A phenylalanine near the N-terminus of the target stood out on the helical surface where our nanobody sat. That target was a chemoreceptor zinc-binding protein from Pseudomonadota, or possibly one domain of it.

The target sequence: MSAFFFQRINDHIQYLNRLQRALDKAEDFTCSTCHECKLGIWFDQEGKDEVTACGMDPQALAEPHTAFHDACFRALECRHAGDAAGERAAITEMYKHSNTLINLLMELDKAGQAKK

The starting nanobody: QVQLQESGGGLVQAGGSLRLSCAASGNTENIMIMGWYRQAPGKEREFVAGILGGRTGYADSVKGRFTISRDNAKNTVYLQMNSLKPEDTAVYYCAAIDLPRLKMYWGQGTQVTVSS

Every structure was predicted, and every effect on binding was judged from the computed interface rather than measured. Numbering ran sequentially along each chain, with no antibody scheme.

The phenylalanine was target F6, and at the start it was surrounded by the binder's I33 from CDR1 and L52 and R55 from CDR2. In CDR3, I97, L99, L102 and M104 covered a patch that included target I13, L16, I102 and M106. Framework residues Y37, F47 and W106 also met the target. Each round began from the best design so far, the current lead.

Round one was R55G. The binder's arginine had formed a salt bridge with target D109, hydrogen-bonded to the backbone of A3 and leaned on F6 and Q113. The predicted loss was large, and the variant could not be placed reliably on the target. Glycine presumably gave up all those side-chain contacts and may also have loosened the loop.

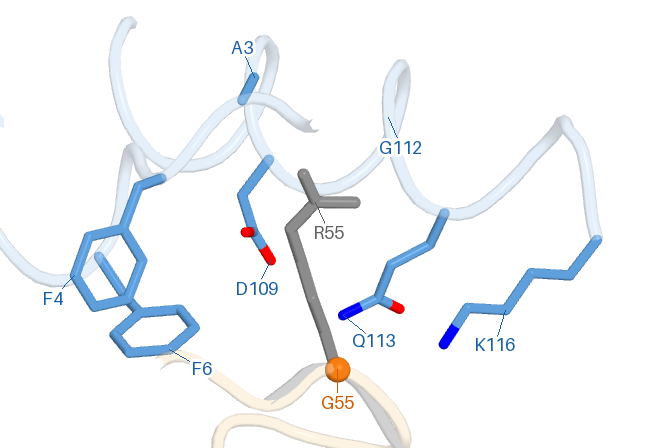
R55G is overlaid on the earlier pose, with the old side chain gray, the new residue orange and target residues, including A3, F6, D109 and Q113, blue. In every panel, a dashed line is a polar contact in that particular model; a bond that most other predictions lack is treated as absent in the text.

Round two combined L52Y/G57S/K103I. Binder L52 had rested on target F6 and M106, with a backbone hydrogen bond to Q113, while G57 grazed F4 and F6, and K103 grazed I13 and N17. The combination ranked worse. Y52 kept only F6, S57 settled against that same ring, and I103 stayed peripheral. The contacts lost at 52 might have mattered, but the three effects could not be separated.

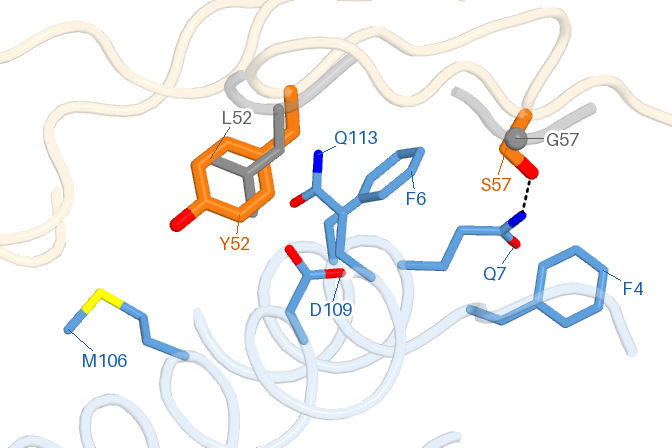
L52Y and G57S appear with target F4, F6, M106 and Q113.

Round three moved to CDR3 with L102R. This leucine had lain against target L16 and I102, its backbone hydrogen-bonded to N17. Predicted binding was far weaker. The arginine kept target I102 and N17, traded L16 for I13 and hydrogen-bonded to N99, while binder I33 came away from F6. A new hydrogen bond probably could not pay for putting a charge in a largely nonpolar spot.

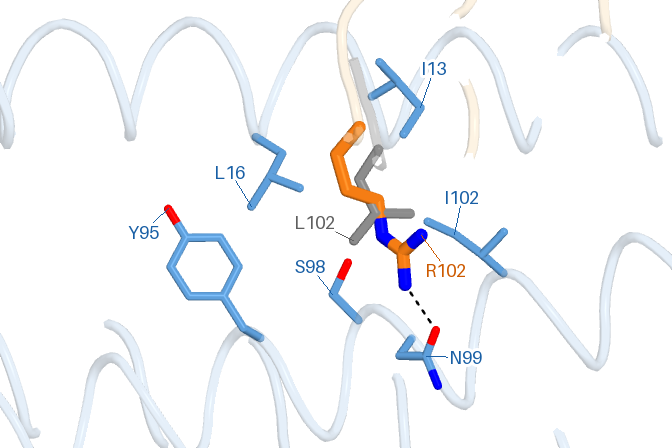
L102R is shown among target I13, L16, N99 and I102.

In round four, L99V shortened a binder side chain that sat on target M106. The ranking hardly moved, and the mutation was not kept. Valine still reached M106, binder M32 joined it there, and binder L102 picked up target Y95. A smaller hydrophobic residue was apparently enough.

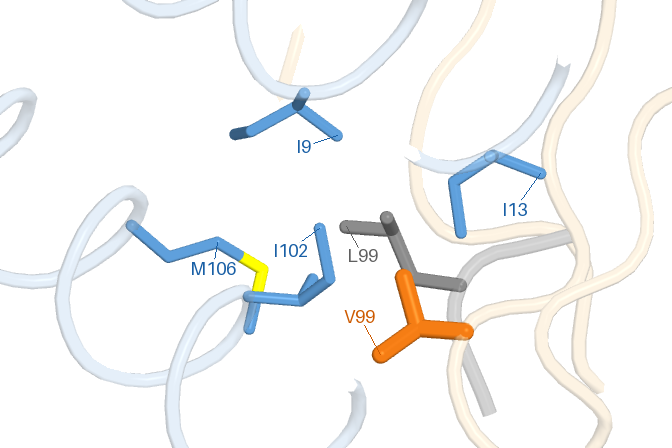
L99V is drawn with target I9, I13, I102 and M106.

Round five, I51V, trimmed a CDR2 residue that only brushed target F6. Predicted binding was essentially unchanged, so the current lead stayed. Valine brushed F6 too, although binder I33 lost its packing there. The missing methyl group seemed to matter little.

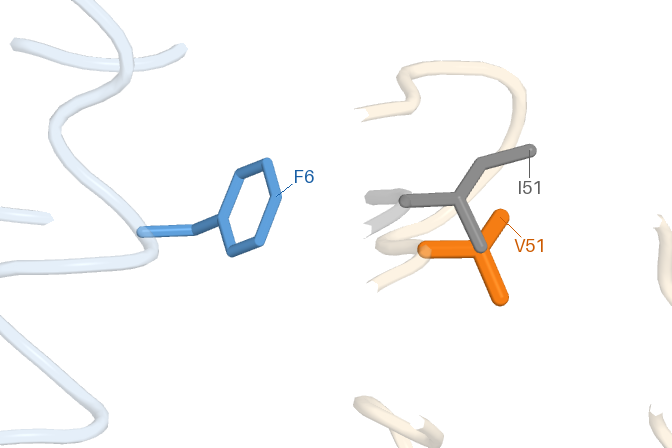
I51V is shown with target F6.

Round six brought I33F/L52E/G54L. Binder I33 had touched target F6 and I9, L52 had engaged F6, M106 and Q113, and G54 had skimmed Q113. This variant ranked far worse. F33 met F6 and N10, L54 found no lasting partner, and binder L102 lost target I102. E52 stayed on F6 but brought its negative charge close to target D109. Repulsion was a plausible contributor, though it was never tested alone.

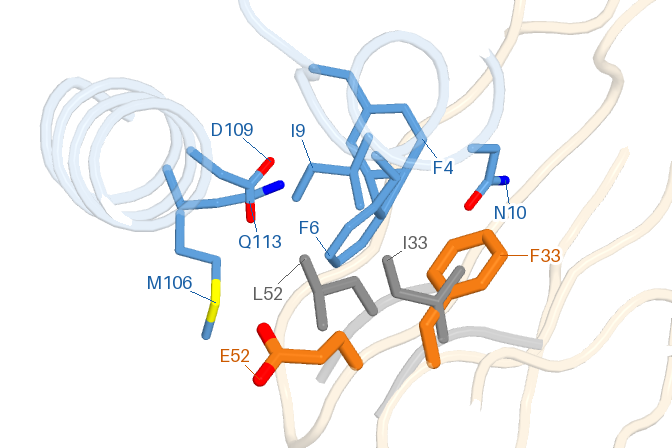
I33F and L52E appear with target F6, I9, N10 and D109.

Round seven was T56G, at a binder threonine in only glancing contact with target F6. The result was a large predicted loss. Glycine made no steady contact, and binder I33 lost target I9. Those small changes hardly explained the outcome; perhaps the threonine had helped CDR2 hold its shape.

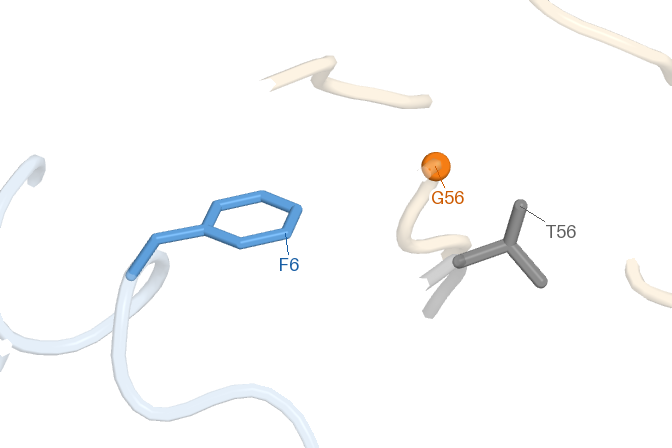
T56G is drawn with target F6.

Round eight joined N30G/G57S/M104L. Binder N30 had no stable contact, and G57 lay at the edge of target F4 and F6. M104 rested on N10 and Q14, its backbone bonded to N17. This design was predicted to bind more tightly and became the current lead.

G30 remained off the interface, S57 packed against target A3 and F6, and L104 preserved the methionine's contacts. Binder W106 gained a hydrogen bond to Q14, while I33 lost target I9 and L102 lost target I102. Serine may have filled a small gap, and leucine may have offered a less flexible fit, but no single mutation could take the credit.

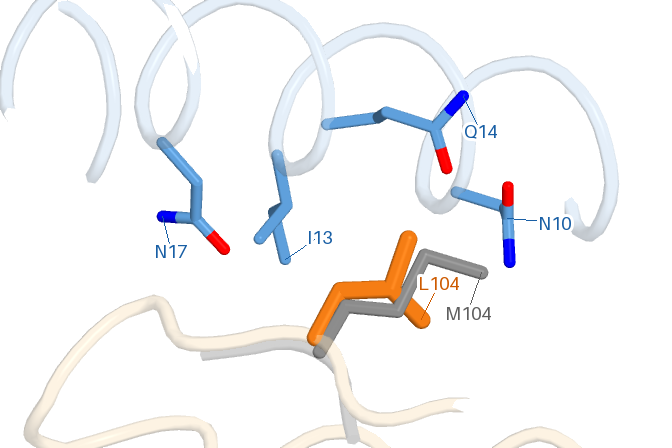
M104L is shown with target N10, I13, Q14 and N17.

Round nine applied G50S/R55Q/K103L to that design. Binder R55 now paired with target D109 and lay along K110 and Q113; G50 just reached F6, and K103 just reached I13 and N17. Predicted binding was much weaker. S50 pressed on F6, L103 stayed marginal, and Q55 retained only Q113. Losing the arginine's charge and reach was one possible cause, and crowding at 50 another.

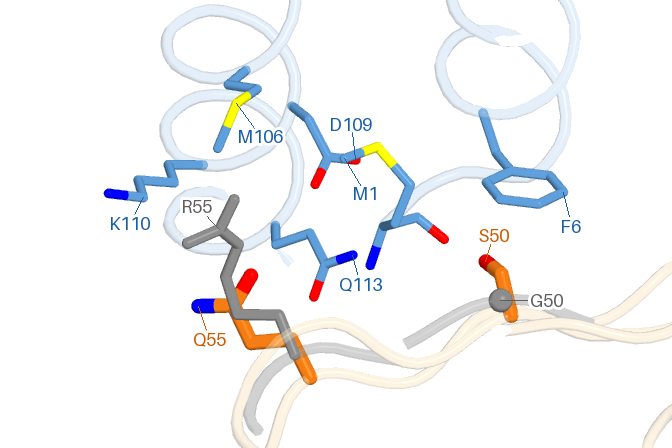
R55Q and G50S appear with target F6, D109, K110 and Q113.

Round ten was G50M/S57M/L102Y. In the current lead, G50 grazed target F6, S57 touched A3 and F6, and L102 sat against L16 and S98 with its backbone bond to N17. The variant ranked far worse, and no trustworthy complex emerged. All three side chains had grown, so a lack of room was a reasonable guess.

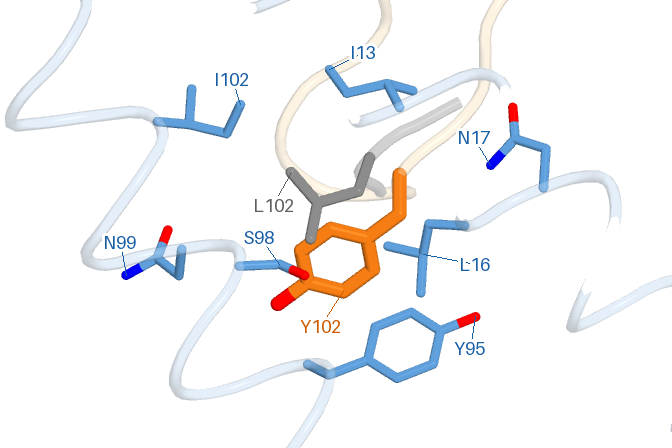
L102Y is overlaid on the earlier pose beside target L16, N17, Y95 and S98.

Round eleven changed that same binder leucine alone, with L102S, at its site beside target L16 and S98. The predicted loss was large, with no dependable binding pose. Taken with the arginine result, this suggested that the site needed nonpolar bulk, which a small hydroxyl-bearing side chain could not supply.

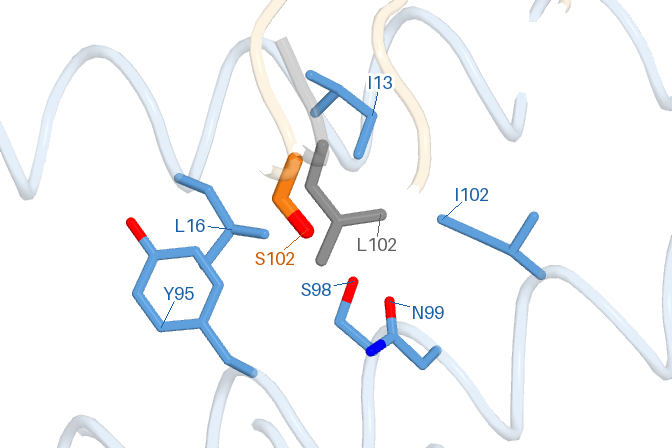
L102S is shown among target I13, L16, Y95 and S98.

Round twelve was L52Y, where the binder's leucine lay against target F6 and M106. Predicted binding was stronger, and the tyrosine was carried forward. Y52 made only slight contact with M106, while binder R55 gained a hydrogen bond to Q113. The tyrosine's own contacts did not explain the gain, which may have come from a shift in the loop. Remember that this mutation was part of the losing set in round two. Either K103I or the different background could have accounted for that.

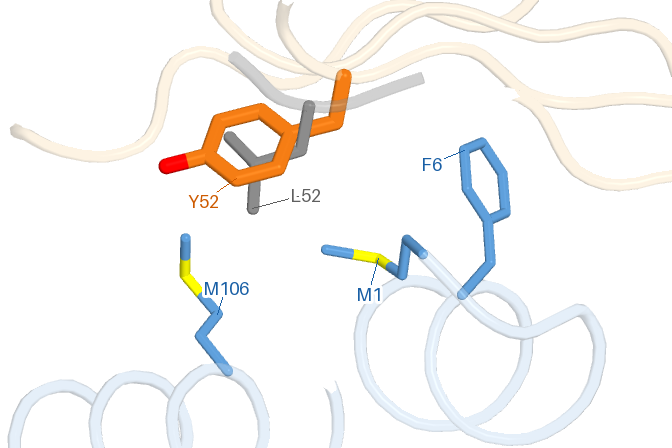
L52Y is drawn with target M1, F6 and M106.

Round thirteen combined G50P/L99F/L104P. Binder G50 had skimmed target F6, L99 had covered M106, and L104 had met N10 and Q14 while bonding to N17 through its backbone. The design ranked far worse and had no convincing placement. Proline restricts the backbone and lacks an amide hydrogen, so either proline could have disrupted the structure; the larger ring at 99 might also have contributed.

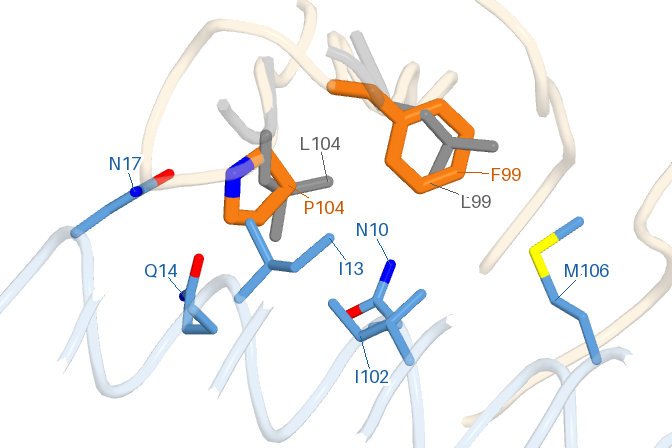
L99F and L104P are overlaid on the earlier pose with target N10, Q14, N17 and M106.

In round fourteen, T56S altered the binder threonine that by now lightly touched target M1. There was no clear predicted gain or loss, and threonine stayed. Serine made the same faint contact, and binder Y37 gained packing on F6. Since glycine had fared badly here, a small side chain may have been enough to steady the loop.

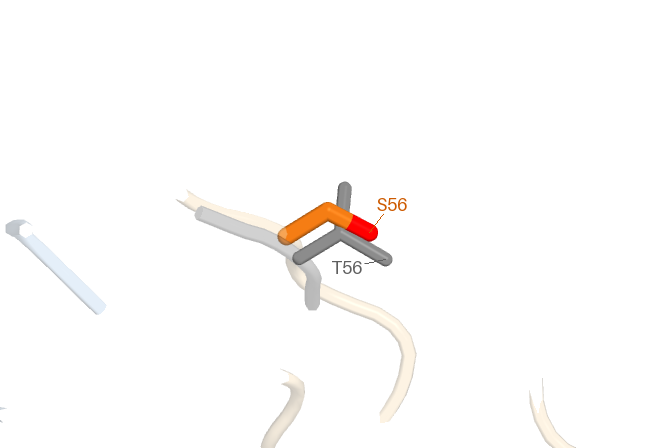
T56S is shown with no target residue near enough to be drawn.

Round fifteen brought G50S/L99Y/L102Y. Binder G50 bordered target F6, L99 lay on M106, and L102 now nestled against L16 and Y95, still bonded to N17. The variant was predicted to bind far more weakly, and its pose was too uncertain to read. Two tyrosines may have been too bulky or polar for the leucine sites, though G50S could have shared the blame.

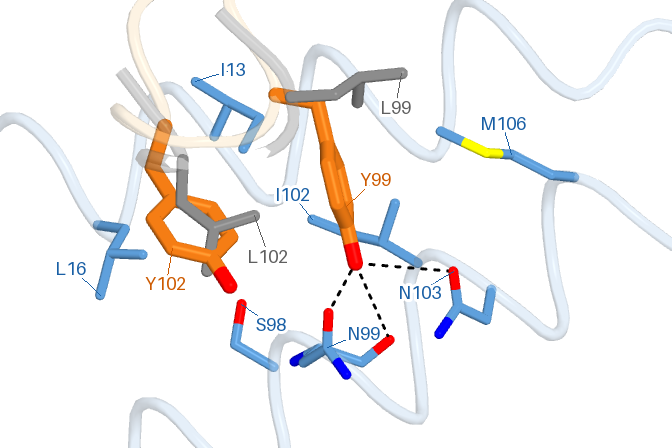
L102Y and L99Y appear with target I13, L16, I102 and M106.

Round sixteen was Y52Q/S57G/L102A. Binder Y52 had brushed target M106, S57 had touched A3, and L102 had held L16, Y95 and N17. A large predicted loss followed, with no reliable pose. Alanine probably left the leucine's space underfilled, but the two CDR2 mutations clouded that reading.

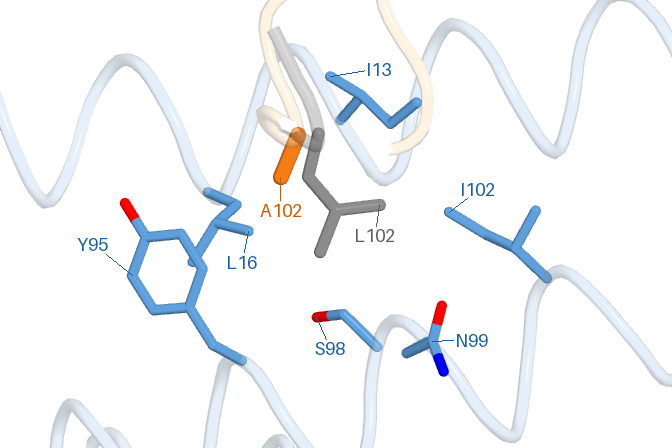
L102A is overlaid on the earlier pose near target L16, Y95 and I102.

Round seventeen joined R55H/Y58V/L99A. Binder R55 had hydrogen-bonded to target Q113, Y58 had grazed A3, and L99 had rested on M106. Predicted binding was much weaker. H55 touched Q113 without the bond, V58 had no steady partner, and A99 scarcely reached the target. Binder L102 gained S98, but its bond to N17 disappeared, as did the one from W106 to Q14. The shorter side chains seemed, together, to have loosened the whole interface.

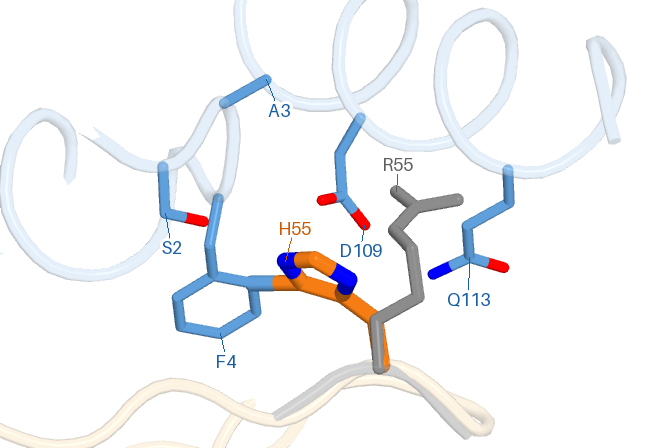
R55H is shown with the old binder overlaid on the new pose, near target A3, D109 and Q113.

Round eighteen restored three starting residues with Y52L/S57G/L104M. Binder Y52 had lightly met target M106, S57 had sat on A3, and L104 had engaged N10, Q14 and N17. The variant ranked far worse. L52 regained F6 and M106, G57 made only faint contacts, and M104 kept the leucine's partners. Binder I33 and W106 gained packing on I9 and Q14, but the hydrogen bonds from R55 to Q113 and W106 to Q14 were lost. Those bonds may have outweighed the added packing, and N30G, the only mutation left, apparently could not sustain the gain alone.

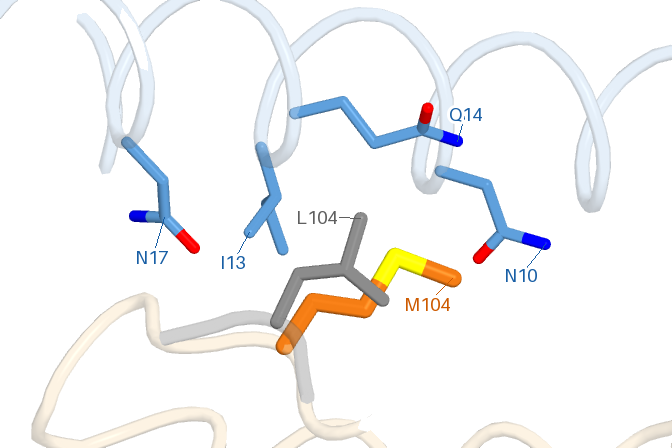
L104M is drawn with target N10, I13, Q14 and N17.

The best design overall was therefore the one from round twelve, N30G/L52Y/G57S/M104L. It ranked far better than the start, and its interface was predicted with confidence.

Its sequence: QVQLQESGGGLVQAGGSLRLSCAASGNTEGIMIMGWYRQAPGKEREFVAGIYGGRTSYADSVKGRFTISRDNAKNTVYLQMNSLKPEDTAVYYCAAIDLPRLKLYWGQGTQVTVSS

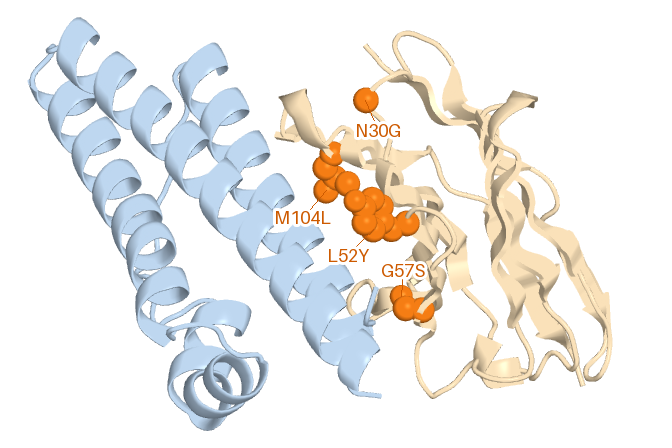
The whole final complex shows the target in pale blue and the binder in pale orange, with side chains that differ from the start as orange spheres.

So what did this target want from a binder? The predictions favored aliphatic side chains in CDR3: I97 on target I13, leucine or valine at 99 on M106, and most clearly L102 against L16 and Y95. The backbones of binder L102 and L104 bonded to target N17, with L104 lying over N10 and Q14. Binder I33 and F47 covered target F6, Y37 met N10, and W106 hydrogen-bonded to Q14.

In CDR2, they favored arginine at 55 within reach of target Q113, threonine or serine at 56, and tyrosine at 52 in the company of G30, S57 and L104. They argued against glycine at 55 or 56 and against a charged or small polar residue at 102. Less certainly, because these came only in combinations, they also argued against enlarging binder G50, placing an acid near target D109, or putting aromatic rings at binder 99 and 102 or proline at 104.